# Tuning a minibinder against a maleylpyruvate isomerase domain protein

The target is a protein containing a mycothiol-dependent maleylpyruvate isomerase metal-binding domain. The site is a largely helical surface with adjoining loops, and a 75-residue minibinder meets it mainly through its fourth helix and the region around the end of its second.

Target sequence: MSEIVPDQKNWTFVLESICPECQYDVRTVSVSDVIEQLPDAIQRYEAALAGPEVRVRTNPARWSVQEYVTHVAHMLVVMNHRLDLMLEQDDPTFPNWDQDQAANEGNYNALDTDEVIRQLHQASTGYTDKLGSIDEDSYSRRGLRSNGSAFTVETLNQYAWHDVVHHLWDLESVDA

Starting binder: MKYVSLKELKERLGAENLKELLKAVTKGKQPSPKVKAKIKKEFGKDAEDYIFGQAELFVAFDFESDDDIDAYLKN

Predicted starting complex, target first:
């Protein structure tokens, strides 16, 4: 059967322009904006999991609902740790995280949906707690992803937030 | 690279190396060169990023505290 073609696009362009797919612009989004808005985004993801056929790729070119939600939960954990590295070290290089490989190897549709919900809430609470703990003087601290992309604490957060919003668009606008 | 369970990671890295890996994650740090070399030996030269990502997920979802990590890996 067909599989999702890996996305080889470097998504860091969203830090410099409006996303041409979901039309969201993260460039003016602050750390406090994300803290305030993430709980609503998480509720919308949970609502999507209450729908039918959440474990099935009903469009073979796209992930299932459960795969998107699991990805977002795991992405928030990974980004939380990237923030830690940037706060604890001067100019760290941190690992790239291959989201397509993680999804294929993680077998996301085999997870219990209640466990996916637990992971989503735990990851989001951990992420907002992390963001709230960061002193504003630290927002400019830097990091380099192993694939060459450069970030600050602020832009890594914007990058992560785009991913949250983008996949809500996937679930609510494209699949609806 | 094939999914690696927490149990398999313990078996292949050993309790000491796995403890160091998980503790590095909890401290916002990367693991030591010794642990990185063991990952490379057990899982291949290109596996470090994937194994590190799995460790991040295990710390987040499988343990509530450093004490839980210590208990799981108690010798």
């Amino acid at each position: 059967m067909s599989e999702i073609v890996p996305d080889q696009k470097n998504w860091t362009f969203v830090l410099e322009s409006i996303c041409p797919e979901c039309q969201y612009d993260v460039r003016t989004v602050s750390v406090s904006d994300v803290i305030e808005q993430l709980p609503d985004a998480i509720q919308r993801y949970e609502a999507a999991l209450a729908g039918p056929e959440v474990r099935v790729r009903t469009n073979p070119a796209r992930w299932s609902v459960q795969e998107y939600v699991t990805h977002v939960a795991h992405m928030l954990v990974v980004m939380n740790h990237r923030l830690d590295l940037m706060l604890e070290q001067d100019d760290p290089t941190f690992p790239n995280w291959d989201q397509d490989q993680a999804a294929n190897e993680g077998n996301y549709n085999a997870l219990d949906t209640d466990e996916v919900i637990r992971q989503l809430h735990q990851a989001s609470t951990g992420y907002t707690d992390k963001l709230g703990s960061i002193d504003e003087d630290s927002y400019s601290r830097r990091g380099l992803r192993s694939n060459g992309s450069a970030f600050t604490v602020e832009t890594l957060n914007q990058y992560a937030w785009h991913d949250v919003v983008h996949h809500l668009w996937d679930l609510e606008s494209v699949d609806a | 690279m094939k999914y690696v369970s927490l149990k398999e990671l313990k078996e292949r890295l050993g309790a000491e190396n796995l403890k160091e890996l998980l503790k590095a994650v909890t401290k916002g740090k990367q693991p030591s060169p010794k642990v990185k070399a063991k990952i490379k030996k057990e899982f291949g030269k290109d596996a470090e990023d994937y194994i590190f990502g799995q460790a991040e997920l295990f710390v987040a979802f499988d343990f509530e505290s450093d004490d839980d990590i210590d208990a799981y890996l108690k010798n």

Each step alters the incumbent, meaning the best design so far, and is compared with it. All structures and outcomes here come from computation, and none from laboratory measurement.

## 1. Phe61His

Predicted binding is weaker with Phe61His. In the incumbent, Phe61 of the binder's fourth helix nestles among the target's His74, Val77, Gln119, Gln122 and Ala123, while its backbone hydrogen-bonds to the target's Arg118. Histidine offers a smaller, more polar ring, which probably suits this partly hydrophobic niche less well. The variant cannot be placed reliably on the target, and phenylalanine stays.

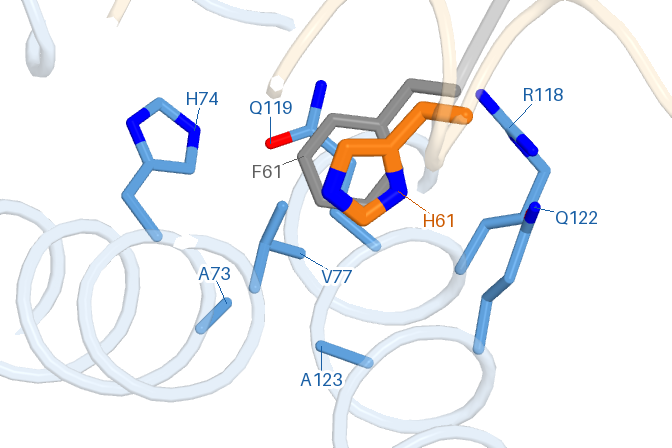
Phe61His laid onto the incumbent's pose near the target's His74, Val77 and Gln119, with the old side chain gray, the new one orange and target residues blue. Each close-up shows one of several predicted models, with close polar atoms joined by dashes; the discussion ignores those that don't recur across predictions.

## 2. Phe61Tyr

Phe61Tyr is also a poorer predicted binder. Tyrosine keeps the six-membered ring and adds only a hydroxyl, yet the model no longer settles on a binding position. A plausible reading is that the niche by the target's Val77 and Ala123 lacks either room or a partner for that polar tip. The change is dropped.

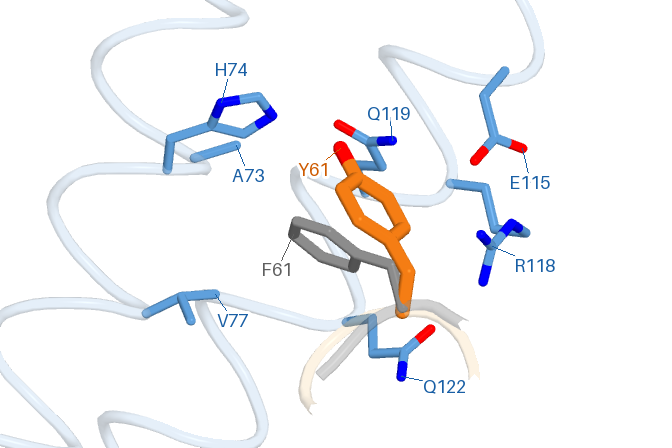
Phe61Tyr overlaid on the incumbent's pose, with target residues including His74, Val77 and Gln122.

## 3. Leu57Phe

With Leu57Phe, computed binding goes down sharply. Binder Leu57 sits a helical turn from Phe61 and shares the target's His74 and Val77 with it. Phenylalanine is hydrophobic too, but its broad, rigid ring may not fit where leucine does. No dependable pose emerges to confirm this, and leucine is retained.

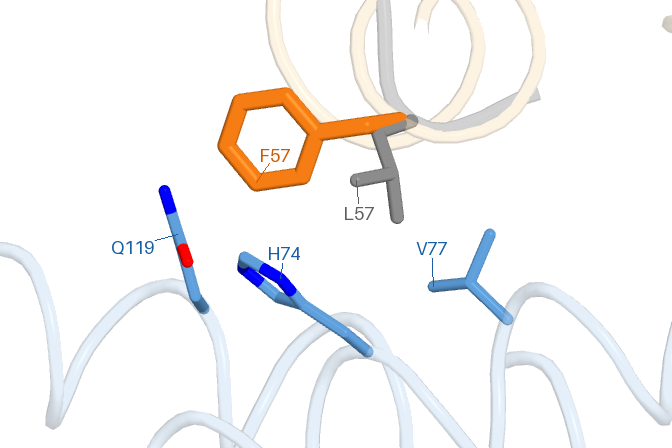
Leu57Phe superimposed on the incumbent's pose beside the target's His74, Val77 and Gln119.

## 4. Val25Leu

Val25Leu comes out behind in the prediction. Val25, in the binder's second helix, rests against the target's His81 and hydrogen-bonds to it through the backbone. Leucine preserves the contact but loses the bond, perhaps because its longer side chain nudges the backbone out of position. The incumbent stands.

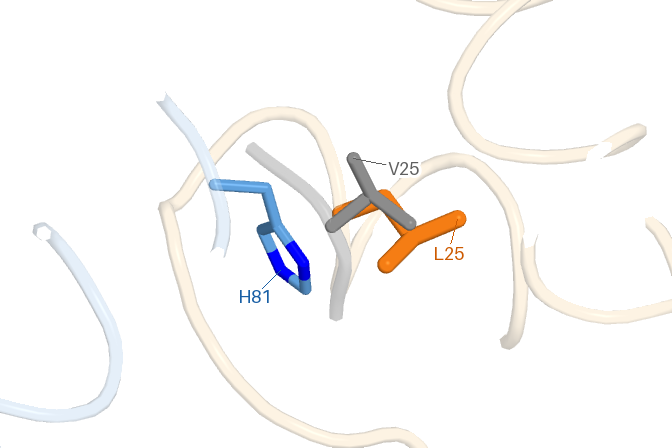
Val25Leu next to the target's His81.

## 5. Ala24Ser + Phe61Asn

Together, Ala24Ser + Phe61Asn are predicted to diminish binding greatly. Ala24, in the binder's second helix, only grazes the target's His81, whereas Phe61 is surrounded by target residues. Trading its ring for a small polar amide is the likelier culprit, but neither change is tested alone and the variant's placement is uncertain. Both are discarded.

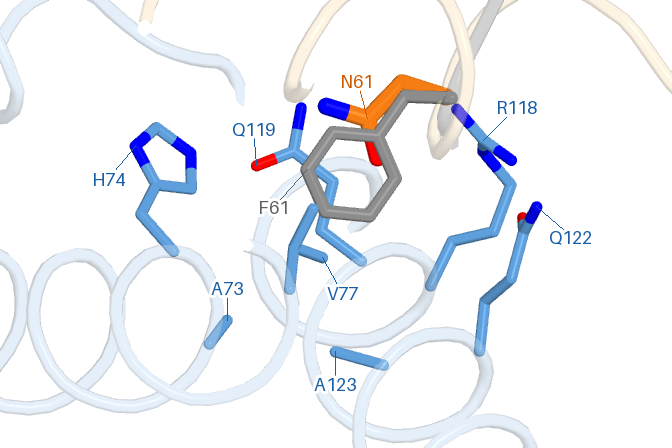
Phe61Asn laid onto the incumbent's pose among the target's His74, Val77, Gln122 and Ala123.

## 6. Glu56Tyr

Predicted binding is much weaker for Glu56Tyr. Glu56, on the binder's fourth helix, lies against the target's His81, hydrogen-bonds to it and forms a salt bridge with the target's Arg82. Tyrosine removes the charge and puts a bulky ring in place of a flexible chain. Without a trustworthy pose, this step cannot say which matters more. Glutamate remains.

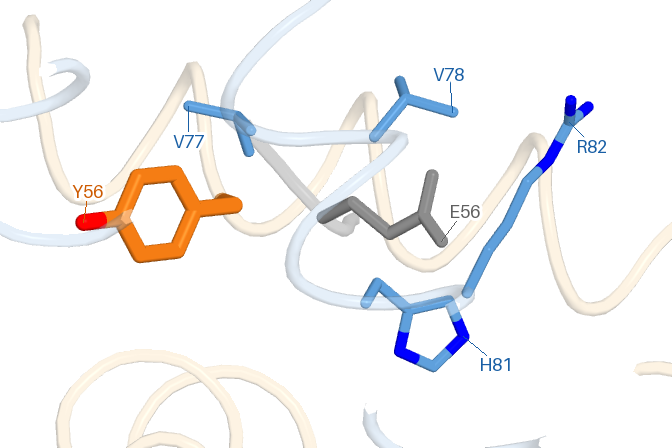
Glu56Tyr with the target's Val77, Val78, His81 and Arg82.

## 7. Phe61Trp

Phe61Trp lowers computed binding. The larger ring still meets the target's Val77 and Gln119, but the links to His74, Arg118, Gln122 and Ala123 disappear, and the binder shifts. Binder Tyr3, Lys27 and Gly28 find new contacts, while Val25 and Gln30 lose theirs. Tryptophan seems too large to seat as phenylalanine does, and it is not kept.

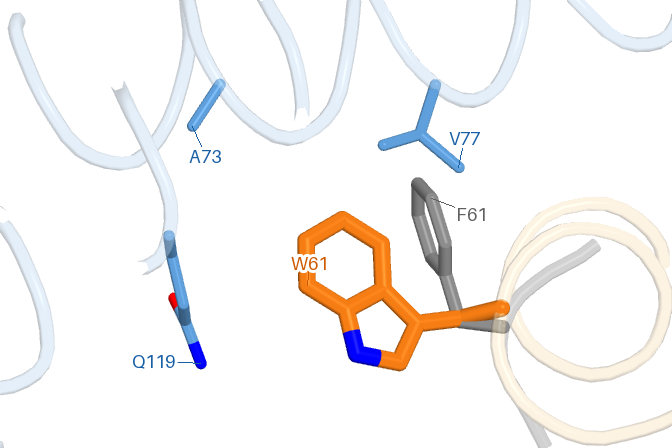
Phe61Trp near the target's Ala73, Val77 and Gln119, with the old binder laid onto the new pose.

## 8. Gly28Lys

Gly28Lys leaves predicted binding essentially unchanged. Gly28, in a binder loop, skims the target's His81, Asp84, Leu85, Glu88 and Gln89. Lysine might be expected to pair with one of those acidic residues, but it makes no lasting contact, and the binder adopts a different pose. The incumbent keeps its glycine.

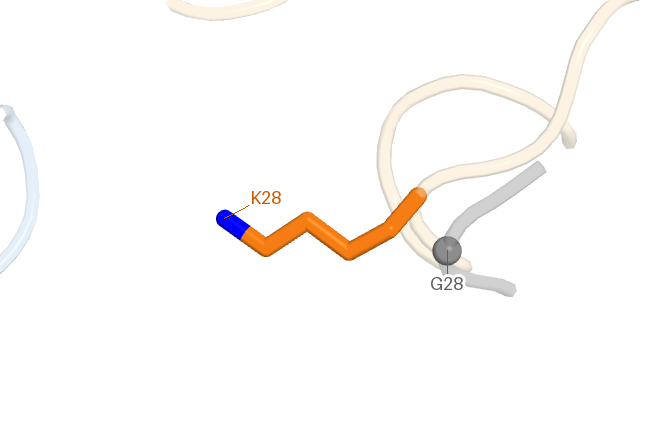
Gly28Lys with the old binder laid onto the new pose, where no target residue is near enough to be drawn.

## 9. Gln30Val

Gln30Val is predicted to boost binding substantially. In the same binder loop, Gln30 hydrogen-bonds to the backbone of the target's Thr93. Valine gives up that bond and leans on the target's Leu85 instead. An exposed hydrogen bond competes with water and often earns little, so covering a hydrophobic side chain is probably the better bargain. This variant becomes the incumbent.

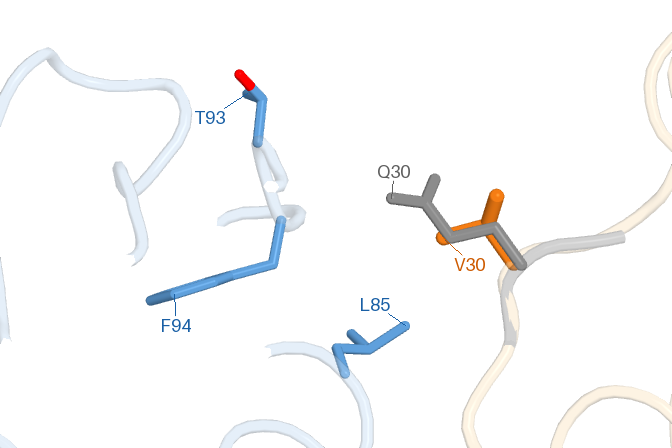
Gln30Val beside the target's Leu85, Thr93 and Phe94.

## 10. Glu56Met

Computed binding goes up with Glu56Met. The salt bridge to the target's Arg82 is gone, but methionine holds on to His81 and also reaches Val78. Elsewhere, binder Val30 gains the target's Pro95, while binder Asp49 loses that contact and Val25 stops resting on His81.

This puts step 6 in a new light. The charge is dispensable, at least with Val30 present, so tyrosine's trouble was more likely its shape. A slim, flexible, nonpolar chain appears to suit the spot, and Met56 is carried forward.

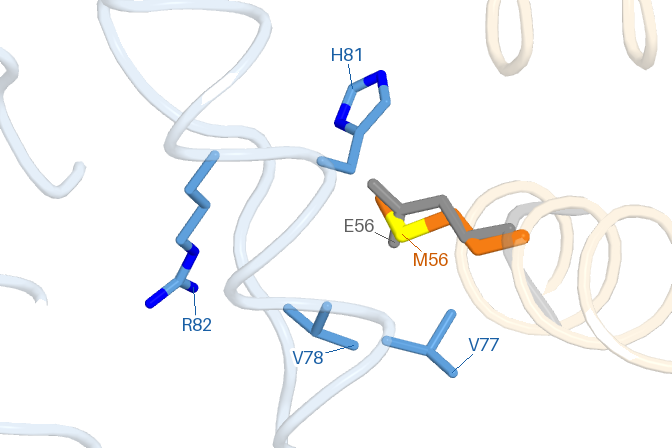
Glu56Met among the target's Val77, Val78, His81 and Arg82.

## 11. Lys2Ser

Lys2Ser makes no real difference to predicted binding. Lys2, near the binder's N-terminus, only brushes the target's Glu105. With serine, the backbone hydrogen-bonds to that glutamate, but a bond from a presumably mobile chain end may be worth little. The change is not adopted.

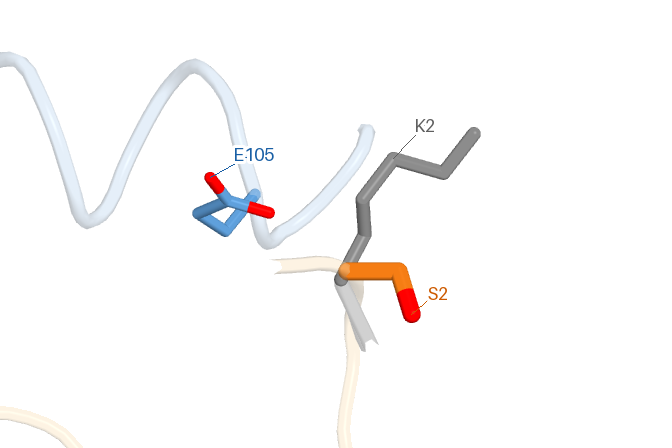
Lys2Ser near the target's Glu105.

## 12. Lys2Arg + Tyr50Phe

The Lys2Arg + Tyr50Phe variant is a better predicted binder. Arginine is as marginal to the target's Glu105 as lysine was, and Phe50, on the binder's fourth helix, lies against the target's Gln101 and Glu105 just as tyrosine did. The new contacts appear elsewhere: binder Tyr3 settles onto the target's Glu105 and Gly106, and binder Asp49 regains Pro95.

This end of the interface may simply fit more snugly, though the gain cannot be assigned to either change alone. Both enter the incumbent.

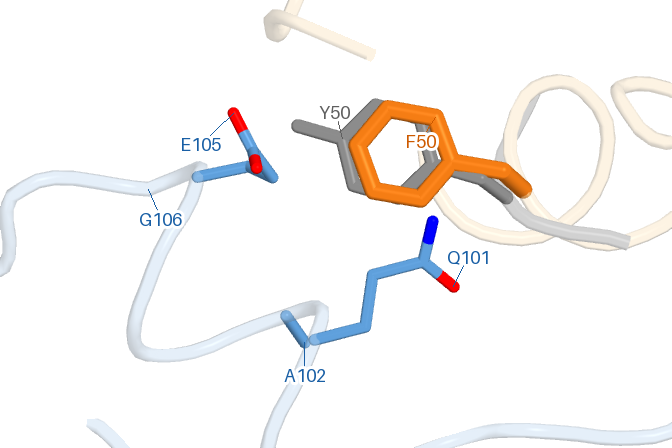
Tyr50Phe with the target's Gln101, Ala102, Glu105 and Gly106.

## 13. Phe50Lys

Predicted binding holds level with Phe50Lys. Lysine's long chain still spans the target's Gln101 and Glu105, and its charged tip adds a salt bridge to the latter. Binder Tyr3 also gains a backbone-to-backbone hydrogen bond with that glutamate. A ring is apparently optional here, but the new polar contacts bring no net advantage, so Phe50 stays.

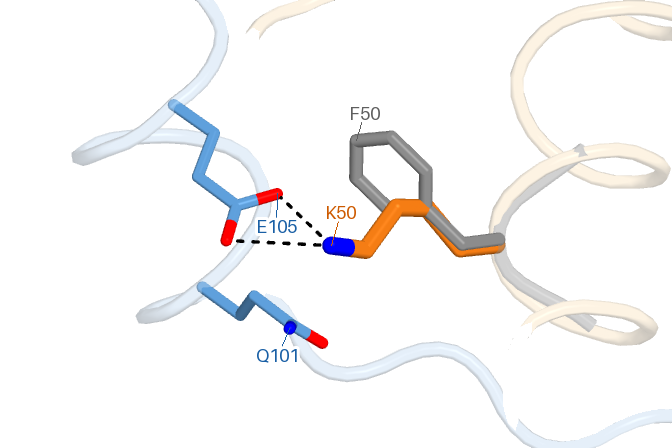
Phe50Lys against the target's Gln101 and Glu105.

## 14. Phe50Ile

Phe50Ile falls far behind in the prediction. Isoleucine touches the target's Gln101 but no longer reaches Glu105, and new backbone hydrogen bonds from binder Met1 and Tyr3 to that glutamate do not compensate. Tyrosine, phenylalanine and lysine all span both target residues, suggesting that reach matters more than hydrophobicity. Isoleucine's branching near the backbone may also sit less comfortably in the helix. It is set aside.

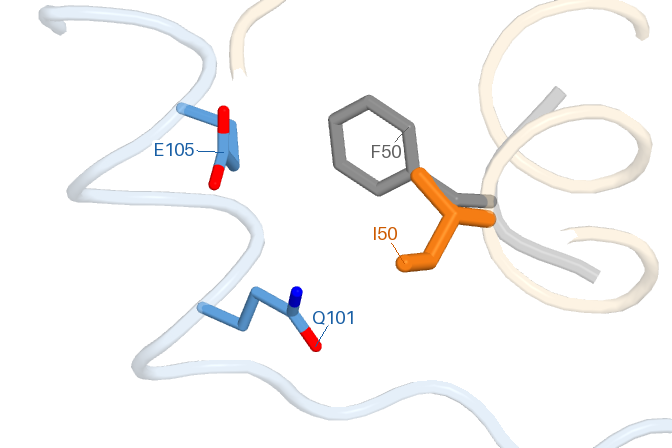
Phe50Ile beside the target's Gln101 and Glu105.

## 15. Asp49Asn + Phe61Tyr

Computed binding drops steeply with Asp49Asn + Phe61Tyr. Asp49, on the binder's fourth helix, contacts the target's Pro95 and Asn96 and hydrogen-bonds to the latter's backbone. Asparagine removes its charge, while tyrosine again brings a hydroxyl into the niche by the target's Val77. The resulting pose is too uncertain to interpret. Phe61Tyr was already unfavorable alone in step 2, so asparagine's share is unknown. Neither is kept.

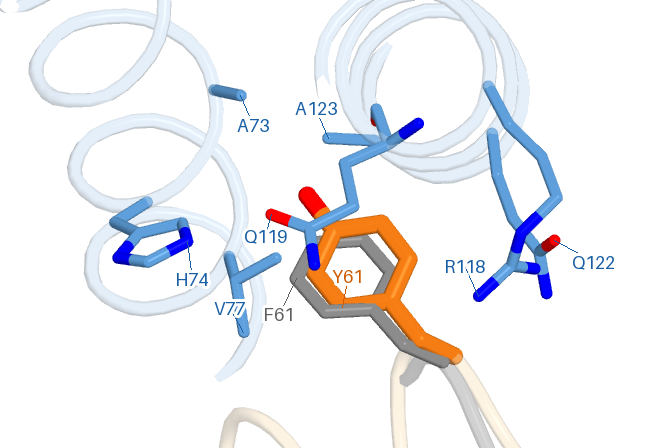
Phe61Tyr overlaid on the incumbent's pose near the target's His74, Val77, Gln119 and Ala123.

## 16. Lys29Leu

Lys29Leu comes out roughly even in the prediction. This binder loop residue hydrogen-bonds to the target's His81 through its backbone, and leucine does the same. Since the contact does not involve the side chain, its identity probably matters little. Lysine stays in place.

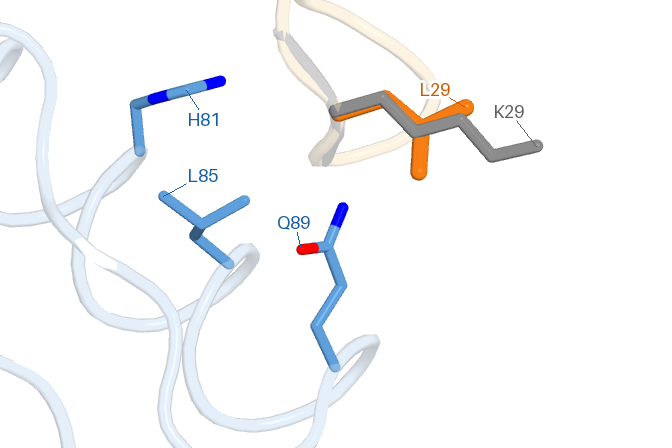
Lys29Leu with the target's His81, Leu85 and Gln89.

## 17. Gly28Leu

Gly28Leu is a much poorer predicted binder. Where glycine only skims the surface, leucine presses against the target's Asp84, Leu85 and Glu88, and its backbone hydrogen-bonds to Gln89. Its neighbors pay for this: binder Lys29 loses its bond to the target's His81, and Val30 comes off Leu85. Farther away, binder Tyr3 trades its packing against the target's Glu105 for a backbone bond.

Lysine at this position altered the pose in step 8, though at no predicted cost. Both results suggest that the loop's original seating has little room for a side chain, and glycine is retained.

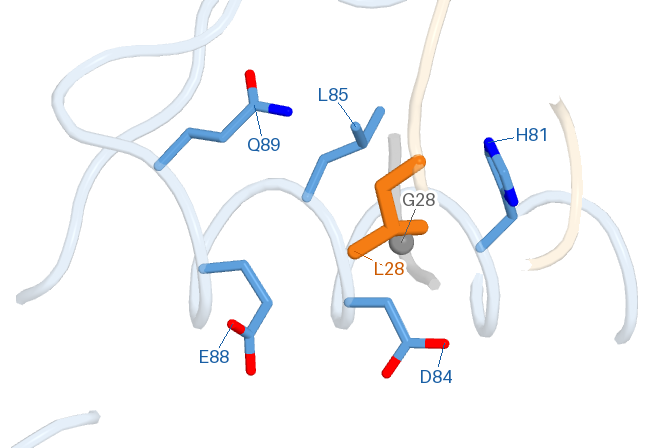
Gly28Leu against the target's His81, Asp84, Leu85, Glu88 and Gln89.

## The final design

The best design overall is the incumbent from step 12, carrying Lys2Arg + Gln30Val + Tyr50Phe + Glu56Met. Its predicted binding is far stronger than that of the starting design, and its interface is modelled with confidence.

Final binder: MRYVSLKELKERLGAENLKELLKAVTKGKVPSPKVKAKIKKEFGKDAEDFIFGQAMLFVAFDFESDDDIDAYLKN

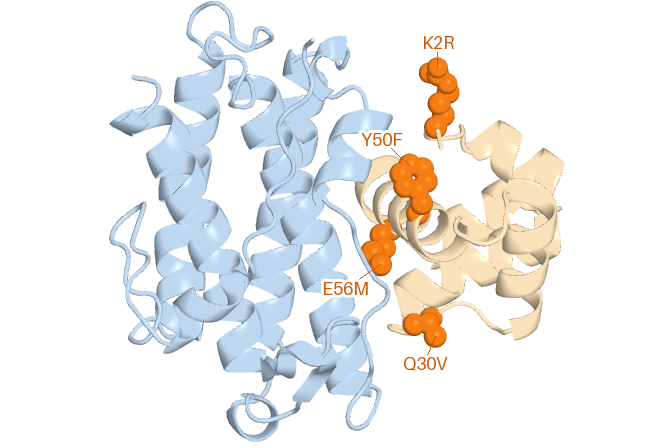
The whole final complex, with the target pale blue, the binder pale orange and side chains that differ from the start as orange spheres.

## What this target wants

The predictions favor a binder helix with closely fitted, mostly nonpolar side chains. Phenylalanine at binder position 61 and leucine at 57 cover the patch around the target's His74 and Val77, with Ala60 alongside. Position 56 does best with flexible methionine against the target's Val78 and His81. Position 50 needs enough reach to span the target's Gln101 and Glu105, which phenylalanine and lysine both supply. Binder Asp49 and Phe52 at the target's Pro95, and Tyr3 at its Glu105 and Gly106, also contribute contacts, though none is varied alone.

In the binder's loop, the predictions favor a small hydrophobic residue at 30 facing the target's Leu85 and Pro95, glycine at 28, and a backbone at 29 that can hydrogen-bond to the target's His81. The side chains at 2 and 29 appear more forgiving.

They disfavor polar or larger rings at 61, aromatic bulk at 56 and 57, isoleucine at 50, and leucine at 25 or 28. An extra salt bridge or hydrogen bond does not by itself improve predicted binding here, whereas giving one up for a well-fitted hydrophobic contact can.